# Mutating an antibody against a virion structural protein

The starting design is an antibody Fv, a heavy and a light variable domain, set against the loops and strands of a virion structural protein. Every structure here, and every verdict on binding, comes from prediction rather than measurement.

The target sequence, possibly one domain of the protein: MSDSFQKQLLSGSTSGIGIPINATTSGSANTIHTAHPTNLHECWIAFCNNSANDVLVTLAIGGTGSTNLIPLTIPAGRGLVPVINGLVYTGSVAIKAWAATTGAIVAYGFVNEIVTI

The starting antibody, numbered sequentially along each chain: VH: DVQLQESGPSLVKPSQTLSLTCSVTGDTSRFNGWSWIRKFPGNRLEYMGYVFNDGNTAYNPSLKSRISITRDTSKNQYYLDLNSVTTEDTATYYCANLNLAYWGQGTLVTVSA VL: DIVLTQSPATLSVTPGNSVSLSCRASQSVGTYLHWYQQKSHESPRLLIKFASTLQSGIPSRFSGSGSGTDFTLSINSVETEDFGMYFCQQDASLPLTFGGGTKLEIK

A model of the two together, with the target as the first chain:
């Protein structure tokens, strides 16, 4: 029997609505998604910059040490900018972010949950 | 199909380390890791933790300072060490796969002076 | 920790009758709620996964329902082999936790 896949919302979303990234520090970082304790979560995440200026956003995955961070400049006026493209997480790993400008960045996406037997 | 079997001592003295082995036979190719669970007298089940095939672990915070789960994937053997045991650690110990669909038979460990 | 509260603690039933067992979570677990049967001197057996999906090899008289915090295991027309302990278990968050169990016994 092959693994099963079930699409899910990002855990930080309500009904698939975008997740505001209003935090400006790592200590207040917004949670986009927390992976399942034991199932695999293939994550697809994009940012939209609703402001007039490019905004630096930092993703933190599984912690805030230098190897956990992905800094990104998100251009204005470009719609959905892909930032996580099918990367797989588990073990309750949290995907969090903060942005240089509050009120500018919104996260969207989904997860494929892979259940192994 | 897979079969899981716990092995180890049935009696451990307080303050010693409880060490158990889970031996897995059958086709393990689709499994991602293995778990340990214990059942106390009185039917209370406690999840202890897991190890992934790549060696990553997660432990119940109630046990984190005392527990170690390791593996030897070439032998399909997975190990539980629980340090500094007391009589409150008397329980039946089970190994299982990550999503708890396949369980061993269990082994009773009594902690007694 | 997410606490799972099962009720009743003991449920007496005459074979042939139907029963429902309750599990309530202290916070939402979505559908990450699973049901197990454990008979004396045996290991737990998975019955229902993800609140309502019947595990392969489990009789269709077993069914599960619920989401969020309130869950029910139903057994239609209880058979003599169904007596034993029933546990719910959540894997929405670490640590994984089990309910205290319901003993299903012959009336």
């Amino acid at each position: 029997m092959s693994d099963s896949f079930q699409k899910q919302l990002l855990s930080g979303s309500t009904s698939g609505i975008g997740i505001p990234i209003n935090a400006t520090t790592s200590g207040s970082a917004n949670t986009i998604h927390t992976a399942h304790p034991t199932n695999l979560h293939e994550c697809w995440i994009a940012f939209c910059n609703n402001s007039a200026n490019d905004v630096l956003v930092t993703l933190a995955i599984g912690g805030t040490g230098s190897t956990n961070l992905i800094p990104l400049t998100i251009p204005a006026g470009r719609g959905l900018v892909p930032v996580i493209n099918g990367l797989v997480y588990t073990g309750s790993v949290a995907i969090k972010a903060w942005a240089a400008t509050t009120g500018a960045i919104v996260a969207y996406g989904f997860v494929n949950e892979i259940v192994t037997i | 199909d897979v079969q899981l079997q716990e092995s180890g001592p049935s009696l451990v003295k307080p303050s010693q380390t409880l060490s158990l082995t889970c031996s897995v036979t059958g086709d393990t190719s689709r499994f991602n890791g293995w778990s340990w669970i214990r059942k106390f007298p009185g039917n209370r089940l406690e999840y202890m933790g897991y190890v992934f095939n790549d060696g990553n672990t997660a432990y119940n915070p109630s046990l984190k300072s005392r527990i170690s789960i390791t593996r030897d994937t070439s032998k399909n053997q997975y190990y539980l060490d629980l340090n500094s045991v007391t009589t409150e650690d008397t329980a039946t110990y089970y190994c299982a796969n990550l999503n708890l669909a396949y369980w061993g038979q269990g082994t009773l460990v009594t902690v007694s002076a | 920790d997410i606490v799972l509260t099962q009720s009743p603690a003991t449920l007496s039933v005459t074979p042939g009758n139907s029963v429902s067992l309750s599990c309530r979570a202290s916070q939402s677990v979505g559908t990450y709620l699973h049901w197990y049967q454990q008979k004396s001197h045996e290991s737990p057996r998975l019955l229902i996964k993800f609140a309502s999906t019947l595990q392969s090899g489990i009789p269709s008289r077993f069914s599960g329902s619920g989401s969020g915090t309130d869950f029910t295991l139903s057994i239609n027309s209880v058979e003599t082999e169904d007596f034993g302990m029933y546990f719910c278990q959540q894997d929405a968050s670490l640590p994984l936790t089990f309910g205290g169990g319901t003993k299903l016994e012959i009336k």

The target's His36–Pro37–Thr38 loop is met by heavy Tyr50 and Leu98 and by light Asp91, Leu94 and Leu96. Its C-terminal strand, Val115 to Ile117, lies against heavy Phe31, Asn32 and Asn99 and light Phe50. Light Tyr32 hydrogen-bonds to target Gln8 and Glu113, heavy Phe52 rests on target Thr90, and heavy Arg30 reaches the backbone of target Met1.

Each round mutates the working design, the best one so far.

## Round 1: light A92S

We begin in CDR-L3, where light Ala92 only grazes target Pro37. With serine there, computed binding is essentially unchanged. The contact stays just as faint, so the added hydroxyl appears to find no partner. We keep the starting design.

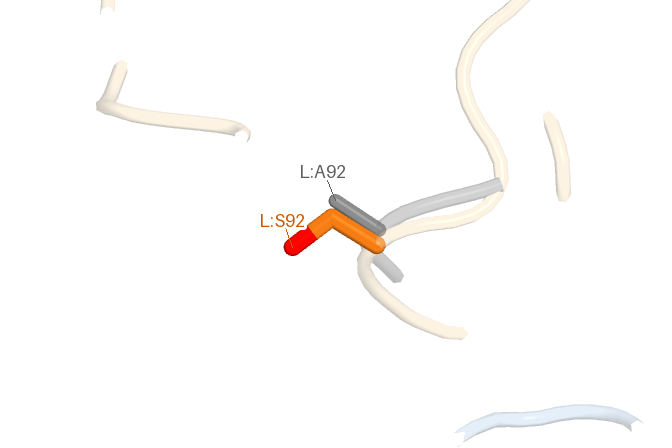
Light A92S, with no target residue near enough to draw; in close-ups the old side chain is gray, the new one orange and target residues blue. Only one of the repeated predictions is pictured each time, with dashes for its possible hydrogen bonds; only those that persist from model to model count as bonds in the text.

## Round 2: heavy N99Q

Heavy Asn99, in CDR-H3, hydrogen-bonds to the backbone of target Thr116. Glutamine offers the same amide, one carbon farther out. Computed binding goes up, and this becomes the working design.

Gln99 hydrogen-bonds instead to the target's Thr38 backbone and Asn39, while lying against Val115 and Ile117. The extra reach probably lets it bridge loop and strand. Elsewhere, heavy Arg30 gains a salt bridge to target Asp3 and heavy Phe52 meets target Gly91, though heavy Phe31 and Asn32 lose packing on the strand.

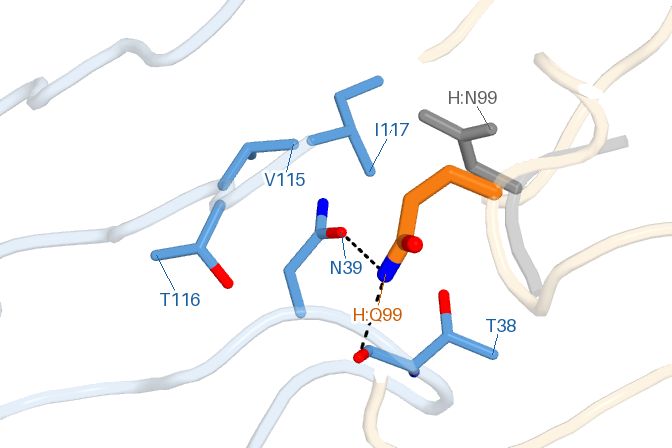
Heavy N99Q with target Thr38, Asn39, Val115, Thr116 and Ile117.

## Round 3: heavy Y102F and light L94Y

Heavy Tyr102, which sits against target Ile117, loses its hydroxyl. Light Leu94, against target Pro37, becomes a bulkier aromatic. The model finds this pair far less likely to bind, and we drop it. It cannot place the antibody with confidence, so crowding at Pro37 is only a guess, and either mutation could be responsible.

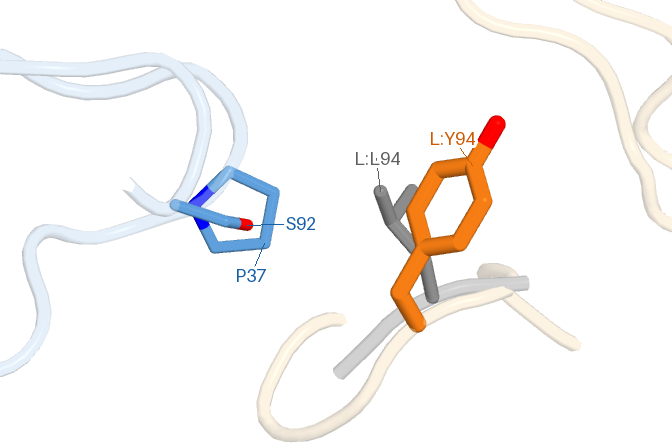
Light L94Y laid onto the earlier design's pose, with target Pro37 and Ser92.

## Round 4: light D91Q

Light Asp91 touches target His36 and hydrogen-bonds to it through its own backbone. With the longer, neutral glutamine, computed binding goes down, so aspartate stays.

Gln91 keeps those contacts and even adds hydrogen bonds to target Thr38 and Asn39. But among other shifts, heavy Tyr50 loses its bond to the target's Pro37 backbone, and heavy Leu98 leaves Thr38. The new bonds may come at the price of how well the loop is seated.

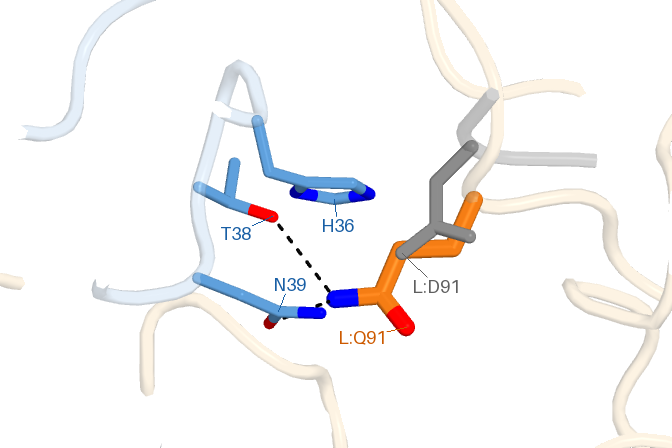
Light D91Q with target His36, Thr38 and Asn39.

## Round 5: light A92S and L96F

Serine again replaces light Ala92, at the fringe of target Pro37. Phenylalanine replaces light Leu96, which by now has no lasting target contact. This variant is more likely to bind, by the model, and both mutations carry forward.

Ser92 remains marginal, while Phe96 lies against target Pro37 and Thr38. Light Lys49 also gains contact with target Ile117, and light Asp91 loses its packing on His36. Since A92S alone made little difference earlier, the ring is the likelier cause, perhaps filling space that leucine leaves open.

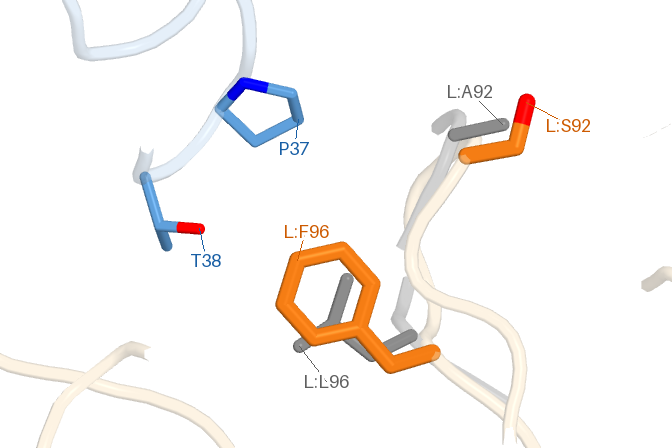
Light L96F and A92S with target Pro37 and Thr38.

## Round 6: heavy F52L

In CDR-H2, heavy Phe52 covers target Thr90 and Gly91. Leucine keeps the position hydrophobic but removes the ring. Computed binding falls sharply, and we keep phenylalanine. Leu52 holds no stable contact with the target. Glycine leaves its backbone exposed, and a broad, flat ring probably covers that surface better than a branched chain.

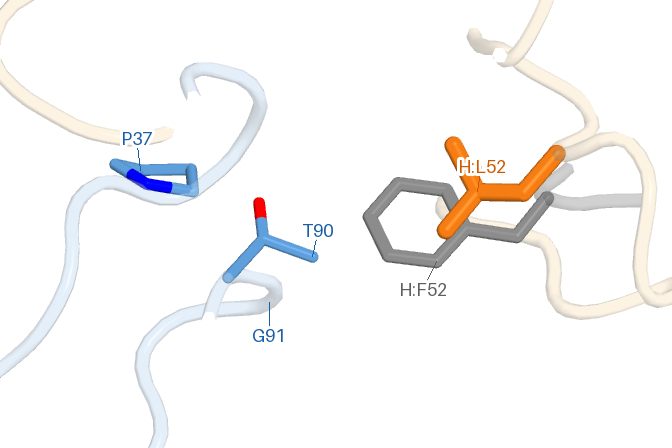
Heavy F52L with target Pro37, Thr90 and Gly91.

## Round 7: heavy Y50F and L98Q

Heavy Tyr50 and Leu98 both lean on target Thr38, and the tyrosine also hydrogen-bonds to the Pro37 backbone. By the model, the double mutant is much less likely to bind, and it is set aside.

Both new residues still touch Thr38, but Phe50 has no hydroxyl for Pro37, and heavy Gln99 loses its bond to the Thr38 backbone. The missing bonds, the added polarity at 98, or both could explain the drop.

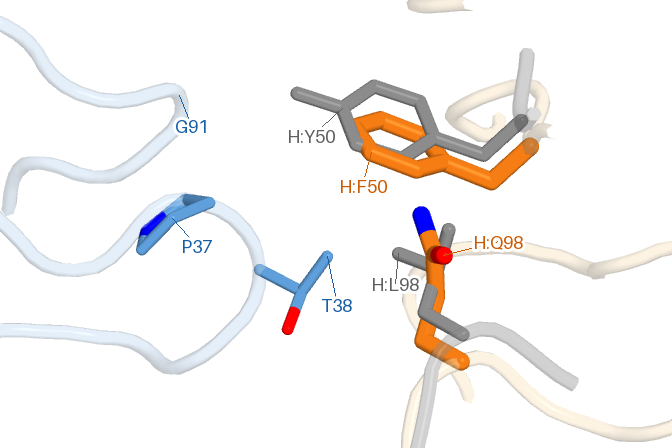
Heavy Y50F and L98Q with target Pro37, Thr38 and Gly91.

## Round 8: light Y32V and D91A

Light Tyr32, in CDR-L1, hydrogen-bonds to target Gln8 and Glu113 and presses against His36 and Glu113. Light Asp91 bonds to His36 through its backbone. Shrinking both sends computed binding far down, so neither mutation is kept. No reliable pose emerges. Valine cannot supply tyrosine's hydroxyl or reach, a plausible cost, but we cannot separate it from the alanine's effect.

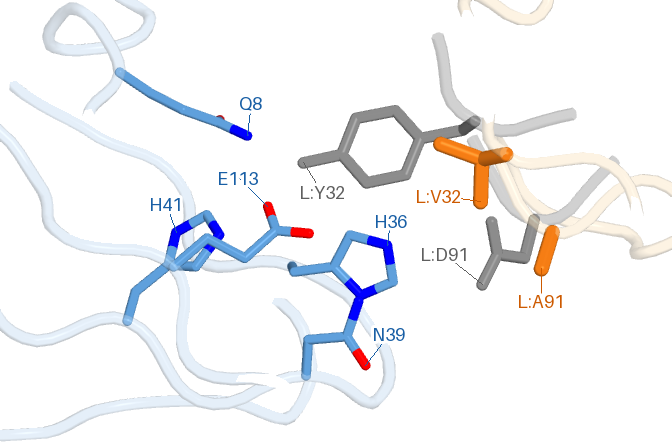
Light Y32V and D91A with target Gln8, His36, Asn39, His41 and Glu113.

## Round 9: heavy N97A and light T31K

Heavy Asn97 has no regular contact with the target, and light Thr31 just brushes target Gln6. The pair proves far less likely to bind in the model, and the working design stands.

Neither new residue engages the target, yet heavy Tyr50, Leu98 and Gln99 each lose a contact with target Pro37 or Thr38. Asn97 might help shape CDR-H3, although the contacts do not reveal which mutation matters.

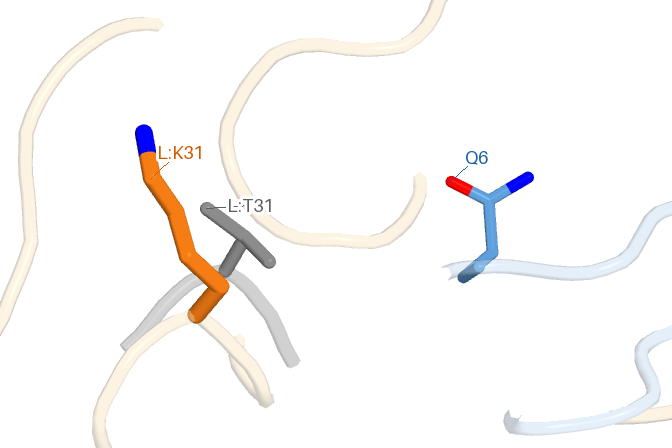
Light T31K with target Gln6.

## Round 10: light F50W and D91F

Light Phe50, in CDR-L2, rests on target Val115, and light Asp91 has its backbone bond to His36. With larger side chains at both, computed binding goes down, and we discard them.

Trp50 spreads across target Ser4, Gln6, Glu113, Val115 and Ile117, hydrogen-bonding to Glu113. Phe91 keeps the backbone bond, while heavy Gln99 loses touch with Ile117. The broader contact does not explain the decline; losing aspartate may contribute, as D91Q suggests.

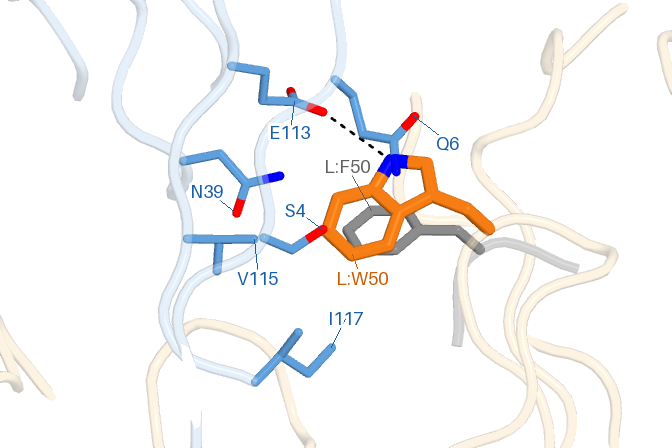
Light F50W with target Ser4, Gln6, Asn39, Glu113, Val115 and Ile117.

## Round 11: heavy L98D

Here a carboxylate replaces heavy Leu98, the hydrophobic neighbor of target Thr38. Computed binding drops steeply, and leucine stays. The model gives no trustworthy pose. Leucine probably suits this spot in both shape and greasiness, whereas a charge would have to shed water to sit there.

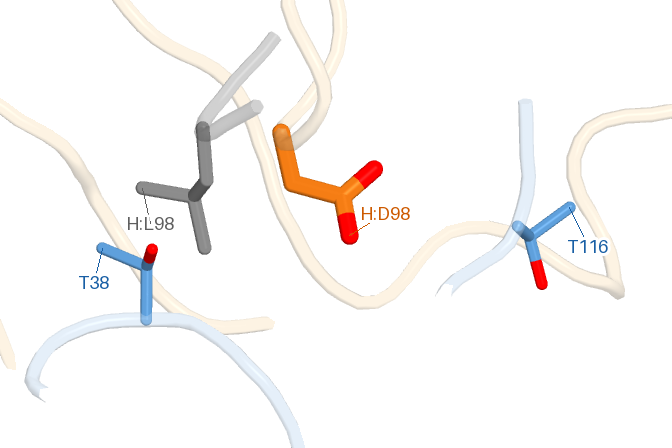
Heavy L98D with target Thr38 and Thr116.

## Round 12: heavy F52I

We return to heavy Phe52, over target Thr90 and Gly91, with isoleucine. The result is much less likely to bind, by the model, and is not kept. Ile52 fails to hold the target, and heavy Tyr50 loses its bond to target Pro37. Together with leucine, this suggests that hydrophobicity without the ring's size and shape is insufficient.

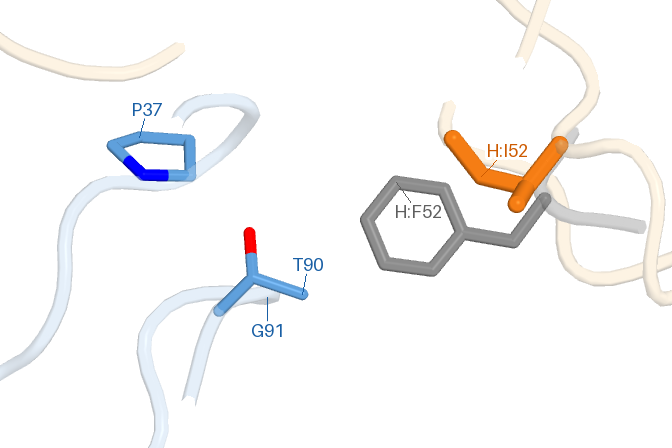
Heavy F52I with target Pro37, Thr90 and Gly91.

## Round 13: heavy L98F and Y102F

Phenylalanine replaces both heavy Leu98, against target Thr38, and heavy Tyr102, now only skimming target Met1 and Ile117. A large fall in computed binding follows, and we drop both. The pose is too uncertain to read. A ring may be too bulky at 98, but Y102F also appeared in round 3, so it remains a suspect.

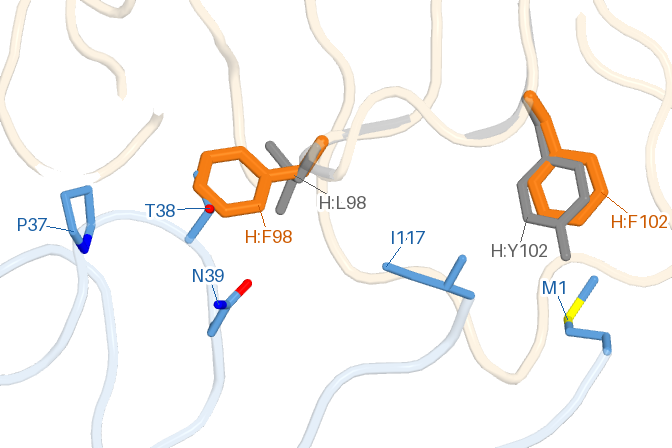
Heavy L98F and Y102F laid onto the earlier design's pose, with target Met1, Pro37, Thr38, Asn39 and Ile117.

## Round 14: heavy F31M and light D91E

Heavy Phe31, in CDR-H1, now lies against target Met1, and light Asp91 still bonds to His36. The model rates this pair far less likely to bind, leaving the working design unchanged. Again there is no dependable pose. Glutamate keeps the charge, so length could matter at 91, but losing the ring at 31 could equally be the cause.

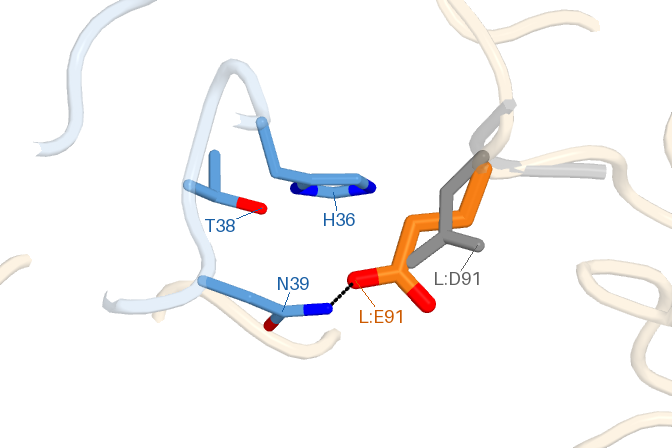
Light D91E with target His36, Thr38 and Asn39.

## Round 15: heavy N56Q and light G30R

Neither heavy Asn56, in CDR-H2, nor light Gly30, in CDR-L1, makes a persistent target contact. Computed binding goes up, and both mutations enter the working design. Gln56 stays clear of the target and Arg30 only brushes target Gln8, so the contacts do not explain the gain or assign it to either mutation.

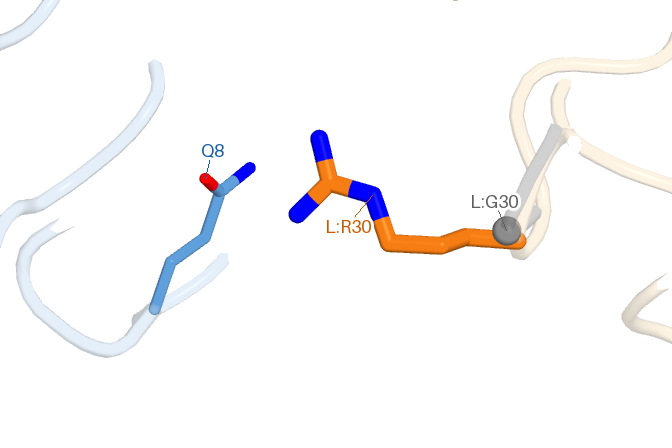
Light G30R with target Gln8.

## The final design and what the target wants

The best design overall carries heavy N56Q and N99Q with light G30R, A92S and L96F. By the model, it is far more likely to bind than the start, though its predicted interface is only moderately confident.

Its sequence: VH: DVQLQESGPSLVKPSQTLSLTCSVTGDTSRFNGWSWIRKFPGNRLEYMGYVFNDGQTAYNPSLKSRISITRDTSKNQYYLDLNSVTTEDTATYYCANLQLAYWGQGTLVTVSA VL: DIVLTQSPATLSVTPGNSVSLSCRASQSVRTYLHWYQQKSHESPRLLIKFASTLQSGIPSRFSGSGSGTDFTLSINSVETEDFGMYFCQQDSSLPFTFGGGTKLEIK

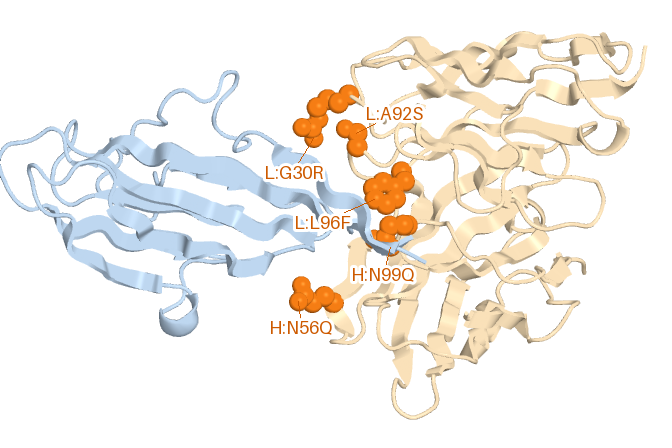
The final complex, with the target pale blue, the binder pale orange and side chains that differ from the start as orange spheres.

The predictions favor a close fit around the target's His36–Asn39 loop: glutamine at heavy 99 to reach its polar groups, leucine at heavy 98 against Thr38, and phenylalanine at light 96 against Pro37 and Thr38. They also favor a ring at heavy 52 over target Thr90 and Gly91, and the short aspartate at light 91 beside His36.

Tyrosines at heavy 50 and light 32 supply hydrogen bonds and look worth keeping, though each is changed only in a pair. At the target's ends, the final model pairs heavy Arg30 with Asp3 and sets light Phe50 against Val115.

The predictions argue against branched aliphatic residues at heavy 52, a negative charge at heavy 98, and glutamine at light 91. Above all, they warn against gaining new contacts at the expense of the existing hold on target Pro37 and Thr38.